Researcher: What surface of the target does the binder cover?

Modeller: The target is a HipA N-terminal domain-containing protein from Actinomycetes, possibly just one domain of it. The binder, a nanobody, covers a patch of helices, strands and the C-terminal tail. Every structure and outcome here is a computed prediction, not a laboratory measurement.

Researcher: The target sequence is: MTDLEALRRVRGADVYKAGCLAASITRAKGGGTEFAYLPGYSGDPVASTLPVDAAPVISASGSVPAFFAGLLPEGHRLTVLRRAVKTSVNDELSLLLAVGADAPGDVQVYPSADSS

The starting nanobody is: QVQLQESGGGLVQSGGSLRLSCAASRNDVIFEPMGWYRQAPGNQRELVASITLAGTTKYVDSVKGRFTISRDIAENTVYLQMNSLNPEDTAVYYCKGELHFRGEPYDYWGKGTQVTVSS

In silico complex, binder last:
Amino acid sequence: MTDLEALRRVRGADVYKAGCLAASITRAKGGGTEFAYLPGYSGDPVASTLPVDAAPVISASGSVPAFFAGLLPEGHRLTVLRRAVKTSVNDELSLLLAVGADAPGDVQVYPSADSS
Amino acid sequence: QVQLQESGGGLVQSGGSLRLSCAASRNDVIFEPMGWYRQAPGNQRELVASITLAGTTKYVDSVKGRFTISRDIAENTVYLQMNSLNPEDTAVYYCKGELHFRGEPYDYWGKGTQVTVSS
Repeated sequence: MTDLEALRRVRGADVYKAGCLAASITRAKGGGTEFAYLPGYSGDPVASTLPVDAAPVISASGSVPAFFAGLLPEGHRLTVLRRAVKTSVNDELSLLLAVGADAPGDVQVYPSADSS
Repeated sequence: QVQLQESGGGLVQSGGSLRLSCAASRNDVIFEPMGWYRQAPGNQRELVASITLAGTTKYVDSVKGRFTISRDIAENTVYLQMNSLNPEDTAVYYCKGELHFRGEPYDYWGKGTQVTVSS
């Protein structure tokens, strides 16, 4: 597996729904993530579990919201991916960044260069 | 600012091989995807090959089986191995990376490297 350790330093992600920029996922204090729709986003929800009018979703302990965790590979492919990222703790955002541009369906996730 | 720089072009005989490299000036930004394009005189720039972080590749039909794209993410470098070259592969080859910056996608291009294949 290619060395993907650099993804651990990426602080955020851009989330597209049906080709339109819809939301961001950023690393939160305490090791989790925050999912938030962009201000003014008026398209379809990214997922039925992530309504557009909801407050930002905080996920703890290195997690992303369940919809995005469902985009990760399973079984042996997940094991290989975890080794490539070289993480000893849960870091679902780094895993998502590795595969998110290739995700099937109408939601794609890209690493963001400006994620304070 | 980040810049992309190609190297490895040159003159080669038909049937020969070349390996192109494209290095980013920084390795603290992540492009997704990266790729190679080419432009022959009088033609539009065309995709040759692209690669994602997960390793998913795309190739234009005319190079399938002859060209291989690969990527070193830690060194922020993308490569194109070109085998069984023919004169129709003669072009300027450009590296491209797509960088998402504050929710906006930007295309970054190298300056290009000439590949010339003689018969």

Numbering runs sequentially along each chain, with no antibody scheme, and each candidate mutates the incumbent, the best design so far. What happens with the binder mutations A54L in CDR2 and L99F in CDR3?

Modeller: A54 makes a backbone hydrogen bond with target A98 and touches target V99, while L99 rests on target A113. Predicted binding is greatly reduced. F99 keeps its contact, but L54 meets target V99 and D102 without the backbone bond. Binder L53 also leaves target A98, and binder H100 loses its hydrogen bond to target Y16. Leucine may push CDR2 away, though either mutation could be responsible.

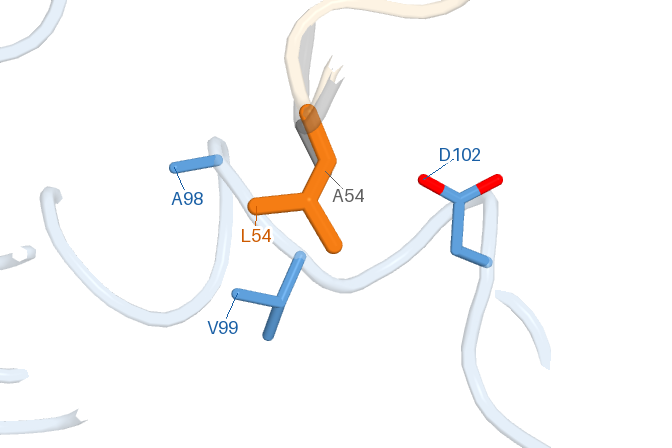
Binder A54L near target A98, V99 and D102, with the old side chain gray, the new one orange and target residues blue. Only one of the repeated predictions is pictured each time, with dashes for its possible hydrogen bonds; a bond that most other predictions lack is treated as absent in the text.

Researcher: What about E32Y in CDR1 with L53I in CDR2?

Modeller: E32 lies against target A101, Y110 and P111, and L53 against target A98. The calculation strongly disfavors the pair and finds no reliable placement for the binder. An aromatic ring or an earlier branch point might fit poorly, but their effects cannot be separated.

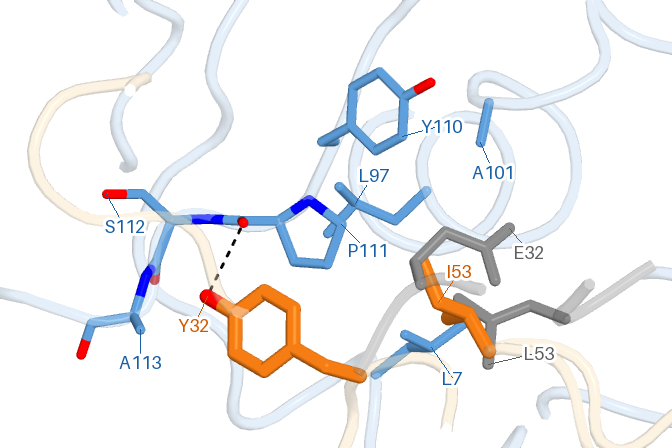
Binder L53I and E32Y near target L97, A101, Y110 and P111.

Researcher: And E32M with T56Y?

Modeller: Alongside E32, this replaces T56, a CDR2 residue hydrogen-bonded to target D102. The candidate scores far below the incumbent. Its pose is uncertain, so the contacts cannot show whether losing the charge or adding the ring matters more.

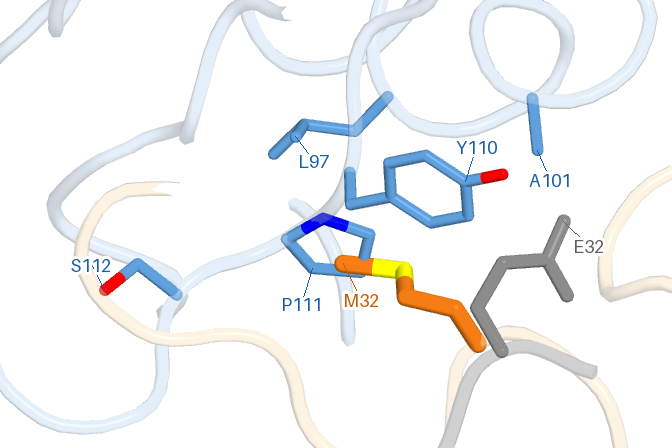
Binder E32M, overlaid on the earlier pose, near target A101, Y110 and P111.

Researcher: How do T52V in CDR2 and F101I in CDR3 fare?

Modeller: T52 hydrogen-bonds to target D102, and F101 lies on target A113 and D114. Predicted binding is essentially unchanged, so the incumbent stays. V52 touches target D102 without a hydroxyl to donate, and I101 only grazes the tail. Binder I30 gains contact with target V10, and binder H100 with target D14 and S112. These gains may offset the losses, which include CDR3 hydrogen bonds to target D14 and Y16.

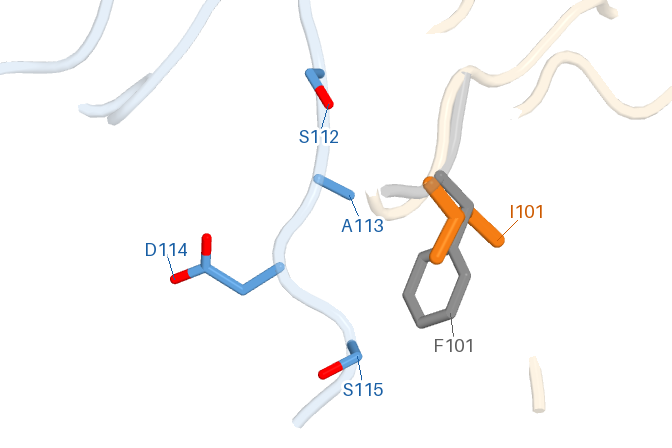
Binder F101I beside target S112, A113, D114 and S115.

Researcher: What does E32R do alone?

Modeller: It reverses the charge of the side chain lying on target A101, Y110 and P111. Predicted affinity falls sharply, and no dependable pose emerges. Arginine might seem suited to the nearby target D102, but this spot probably needs glutamate's particular size or chemistry.

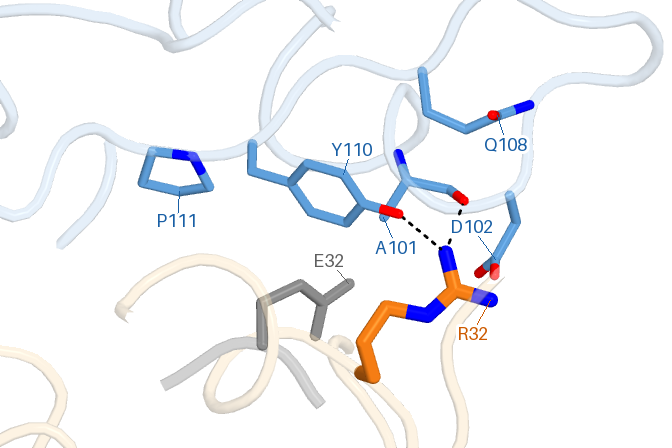
Binder E32R near target A101, D102, Y110 and P111.

Researcher: And L53S?

Modeller: Leucine covers target A98 in the helix. With serine, the modelled interaction gets much weaker, and the binder has no settled position. A small polar group presumably cannot replace that nonpolar contact.

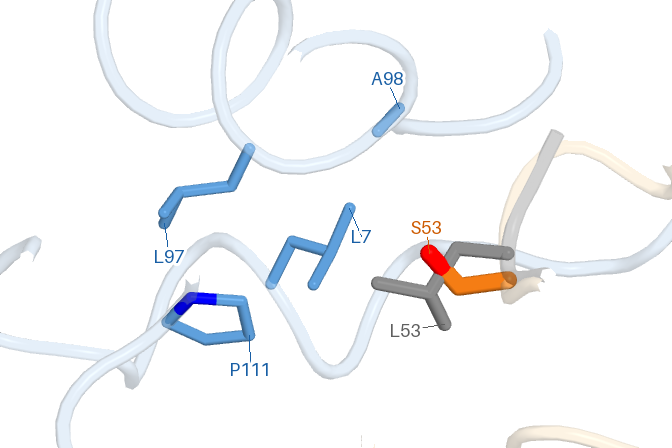
Binder L53S, overlaid on the earlier pose, near target L7, L97, A98 and P111.

Researcher: What about R102G in CDR3?

Modeller: This arginine rests against target D114. Glycine is heavily disfavored by the calculation, with no trustworthy pose. Removing a positive charge beside an aspartate could be costly, as could making the loop more flexible.

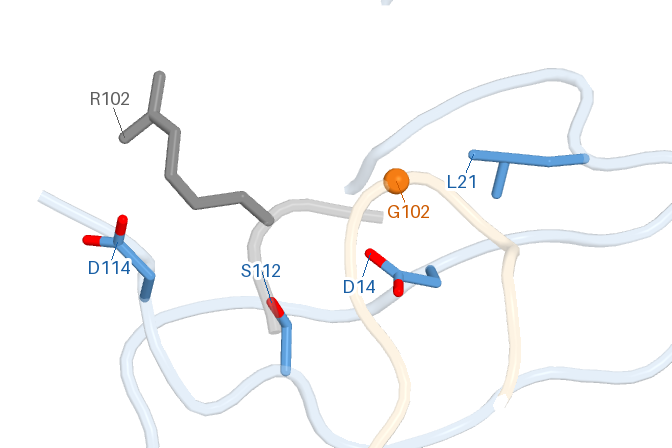
Binder R102G, overlaid on the earlier pose, near target D14, S112 and D114.

Researcher: How does E98L, also in CDR3, compare?

Modeller: Binder E98 has no consistent contact with the target. Predicted binding is improved, and this candidate becomes the incumbent. L98 just brushes target Y110, binder H100 gains contact with target D14, and binder L99 leaves target A113. Such small shifts explain little, but shedding a negative charge may help against an acidic surface.

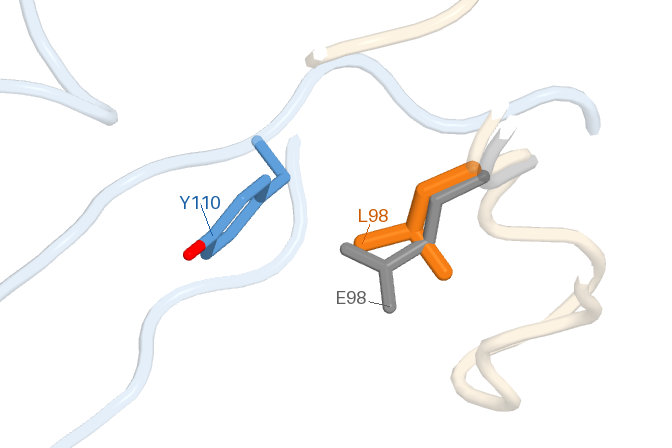
Binder E98L beside target Y110.

Researcher: With E98L carried forward, what does T56R do?

Modeller: It replaces the threonine hydrogen-bonded to target D102. The candidate scores about level with the incumbent and is not kept. R56 lies against that aspartate without a hydrogen bond, suggesting that the bond is replaceable and that an opposite charge brings no automatic gain.

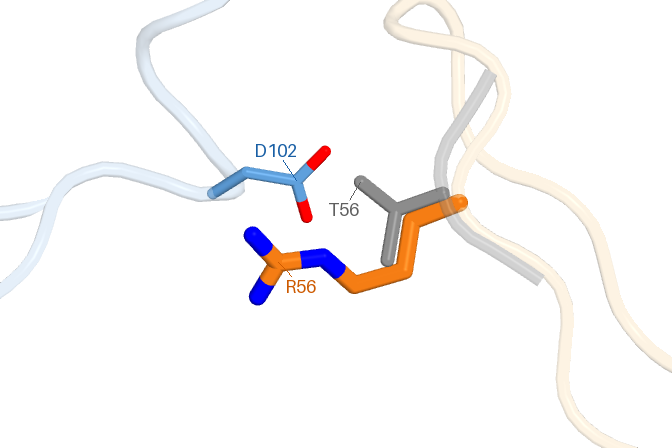
Binder T56R beside target D102.

Researcher: And H100Q in CDR3?

Modeller: H100 touches target D14, Y16 and Y110, hydrogen-bonds to that Y16, and pairs its backbone with target A113. Predicted affinity falls steeply, leaving the pose in doubt. Glutamine can form hydrogen bonds too, so the likely loss is the flat ring's fit against the two tyrosines.

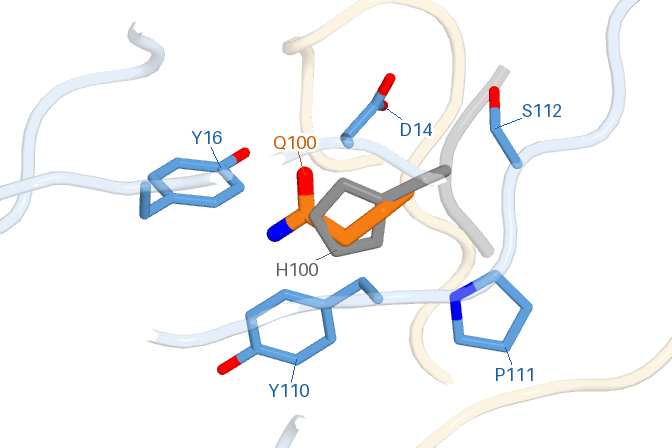
Binder H100Q, overlaid on the earlier pose, near target D14, Y16 and Y110.

Researcher: What happens with T56G and R102Y together?

Modeller: T56 bonds to target D102, and in this incumbent binder R102 makes a backbone hydrogen bond with target A113. The modelled interaction gets far weaker. G56 has no stable contact, and binder Y102 rests on target D114 without the backbone bond. Both loops lose some hold, so either could account for it.

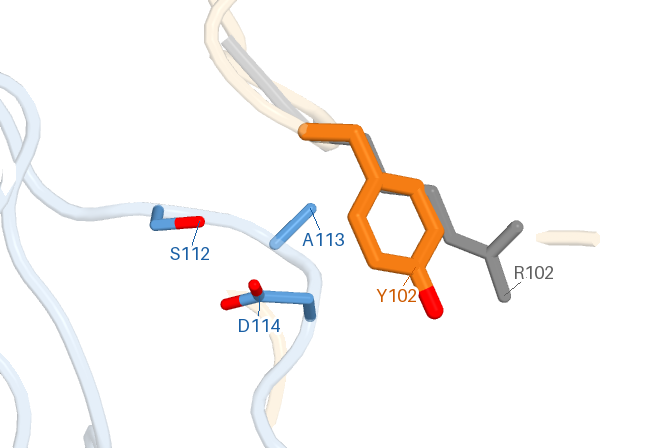
Binder R102Y near target S112, A113 and D114.

Researcher: What about A54H?

Modeller: A54 sits close enough to the helix to share a backbone hydrogen bond with target A98. Histidine scores well below the incumbent and gives no convincing pose. Together with the leucine candidate, this suggests there is little room for a large side chain.

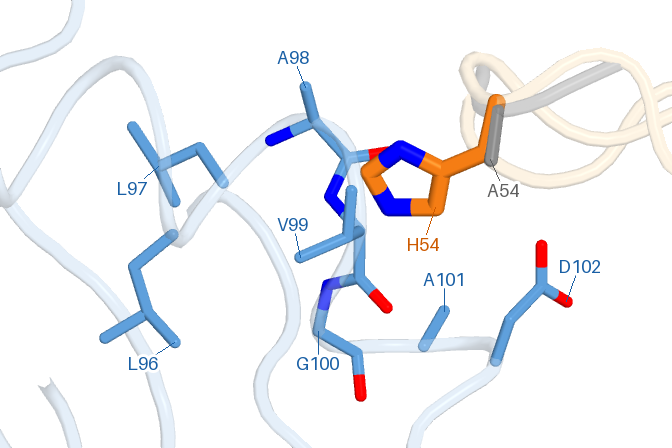
Binder A54H, overlaid on the earlier pose, near target A98, V99 and D102.

Researcher: And V29P in CDR1 with L53N?

Modeller: V29 makes no lasting target contact, while L53 covers target A98. Predicted binding is sharply reduced, and the binder cannot be placed with confidence. A polar residue at binder position 53 echoes the serine result, but proline could also distort CDR1.

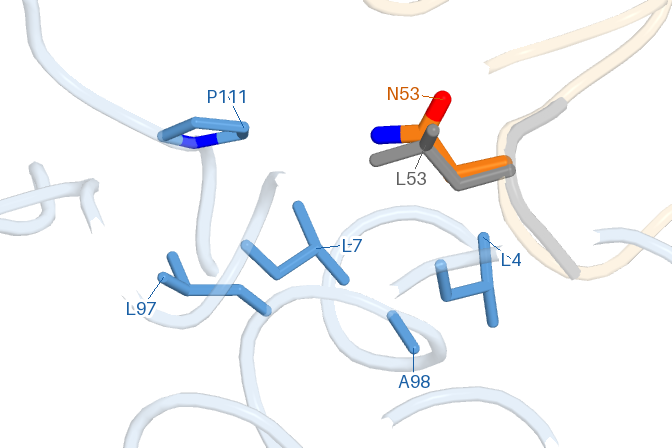
Binder L53N, overlaid on the earlier pose, near target L7, L97 and A98.

Researcher: How does T56I do with E104A in CDR3?

Modeller: T56 has its hydrogen bond to target D102, and E104 only skims target D14. Predicted affinity rises, so both mutations join E98L in the incumbent. I56 sits against target D102, and A104 lightly touches target D14 and L21. Isoleucine may supply useful contact, and alanine may relieve repulsion between acids, but neither appears alone, so the credit goes to the pair.

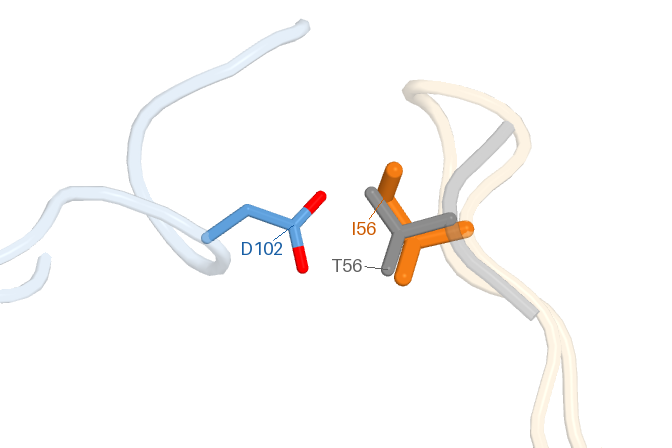
Binder T56I beside target D102.

Researcher: What about T52S?

Modeller: T52 both hydrogen-bonds to target D102 and fits against it. Predicted binding is about the same, and threonine stays. Serine keeps the bond but loses the close fit, the reverse of the earlier valine, so either interaction may be enough.

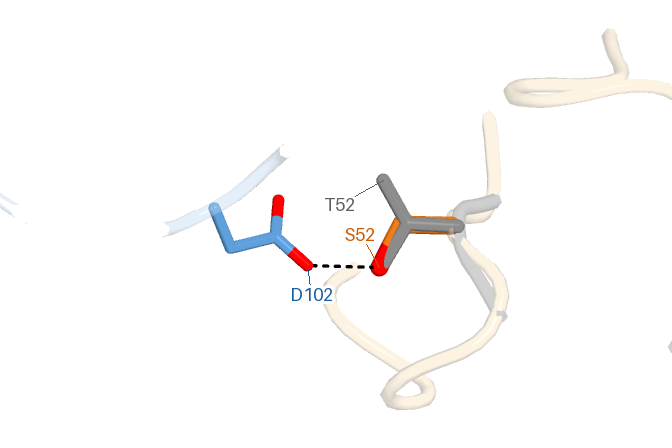
Binder T52S beside target D102.

Researcher: And R102Y with P105A, both in CDR3?

Modeller: Binder R102 shares its backbone bond with target A113, and P105 makes glancing contact with target Y16. The pair is strongly disfavored by the calculation. A105 still grazes that tyrosine, while binder Y102 lies on target D114 and S115, again without the backbone bond. Tyrosine probably shifts the loop, though losing proline's rigidity may contribute.

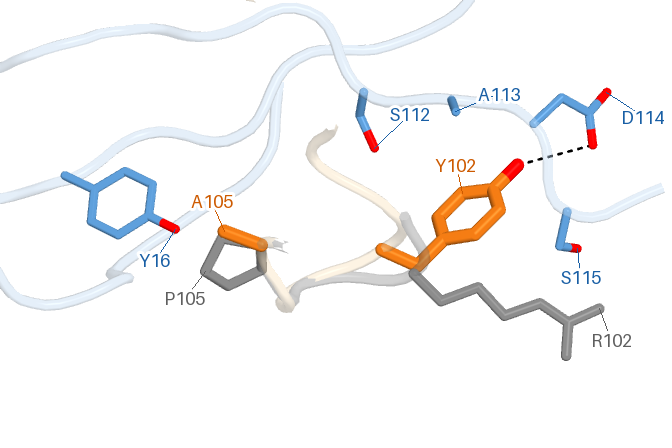
Binder R102Y and P105A near target Y16, A113, D114 and S115.

Researcher: Which design is best overall?

Modeller: The one carrying T56I, E98L and E104A. It scores far above the start, and its interface is predicted with confidence.

Its sequence is: QVQLQESGGGLVQSGGSLRLSCAASRNDVIFEPMGWYRQAPGNQRELVASITLAGITKYVDSVKGRFTISRDIAENTVYLQMNSLNPEDTAVYYCKGLLHFRGAPYDYWGKGTQVTVSS

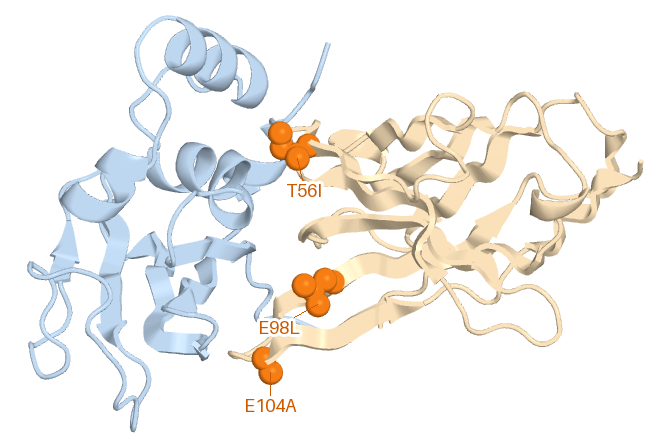
The final complex, with the target pale blue, the binder pale orange and the mutated side chains as orange spheres.

Researcher: So what does this target want from a binder?

Modeller: In CDR3, the predictions favor histidine at 100 against target Y16 and Y110, and arginine at 102, both pairing their backbones with target A113. Binder F101 covers the tail, though isoleucine is tolerated alongside T52V.

In CDR2, they favor leucine at 53 and a small alanine at 54 against target A98. Beside target D102 there is more freedom: threonine or serine at binder 52, and isoleucine at 56 in the best design, with threonine and arginine comparable to each other. In CDR1, they favor keeping E32 against target A101, Y110 and P111, despite the like charge of target D102 nearby. Binder I30 and framework I73, never varied, add nonpolar contacts with target L7 and L4 respectively.

The calculation also prefers a less acidic CDR3, with leucine at 98 and, as part of a pair, alanine at 104. It argues against bulk at binder 54, small polar residues at 53, charge reversal at 32, and giving up the ring at 100 or the arginine at 102.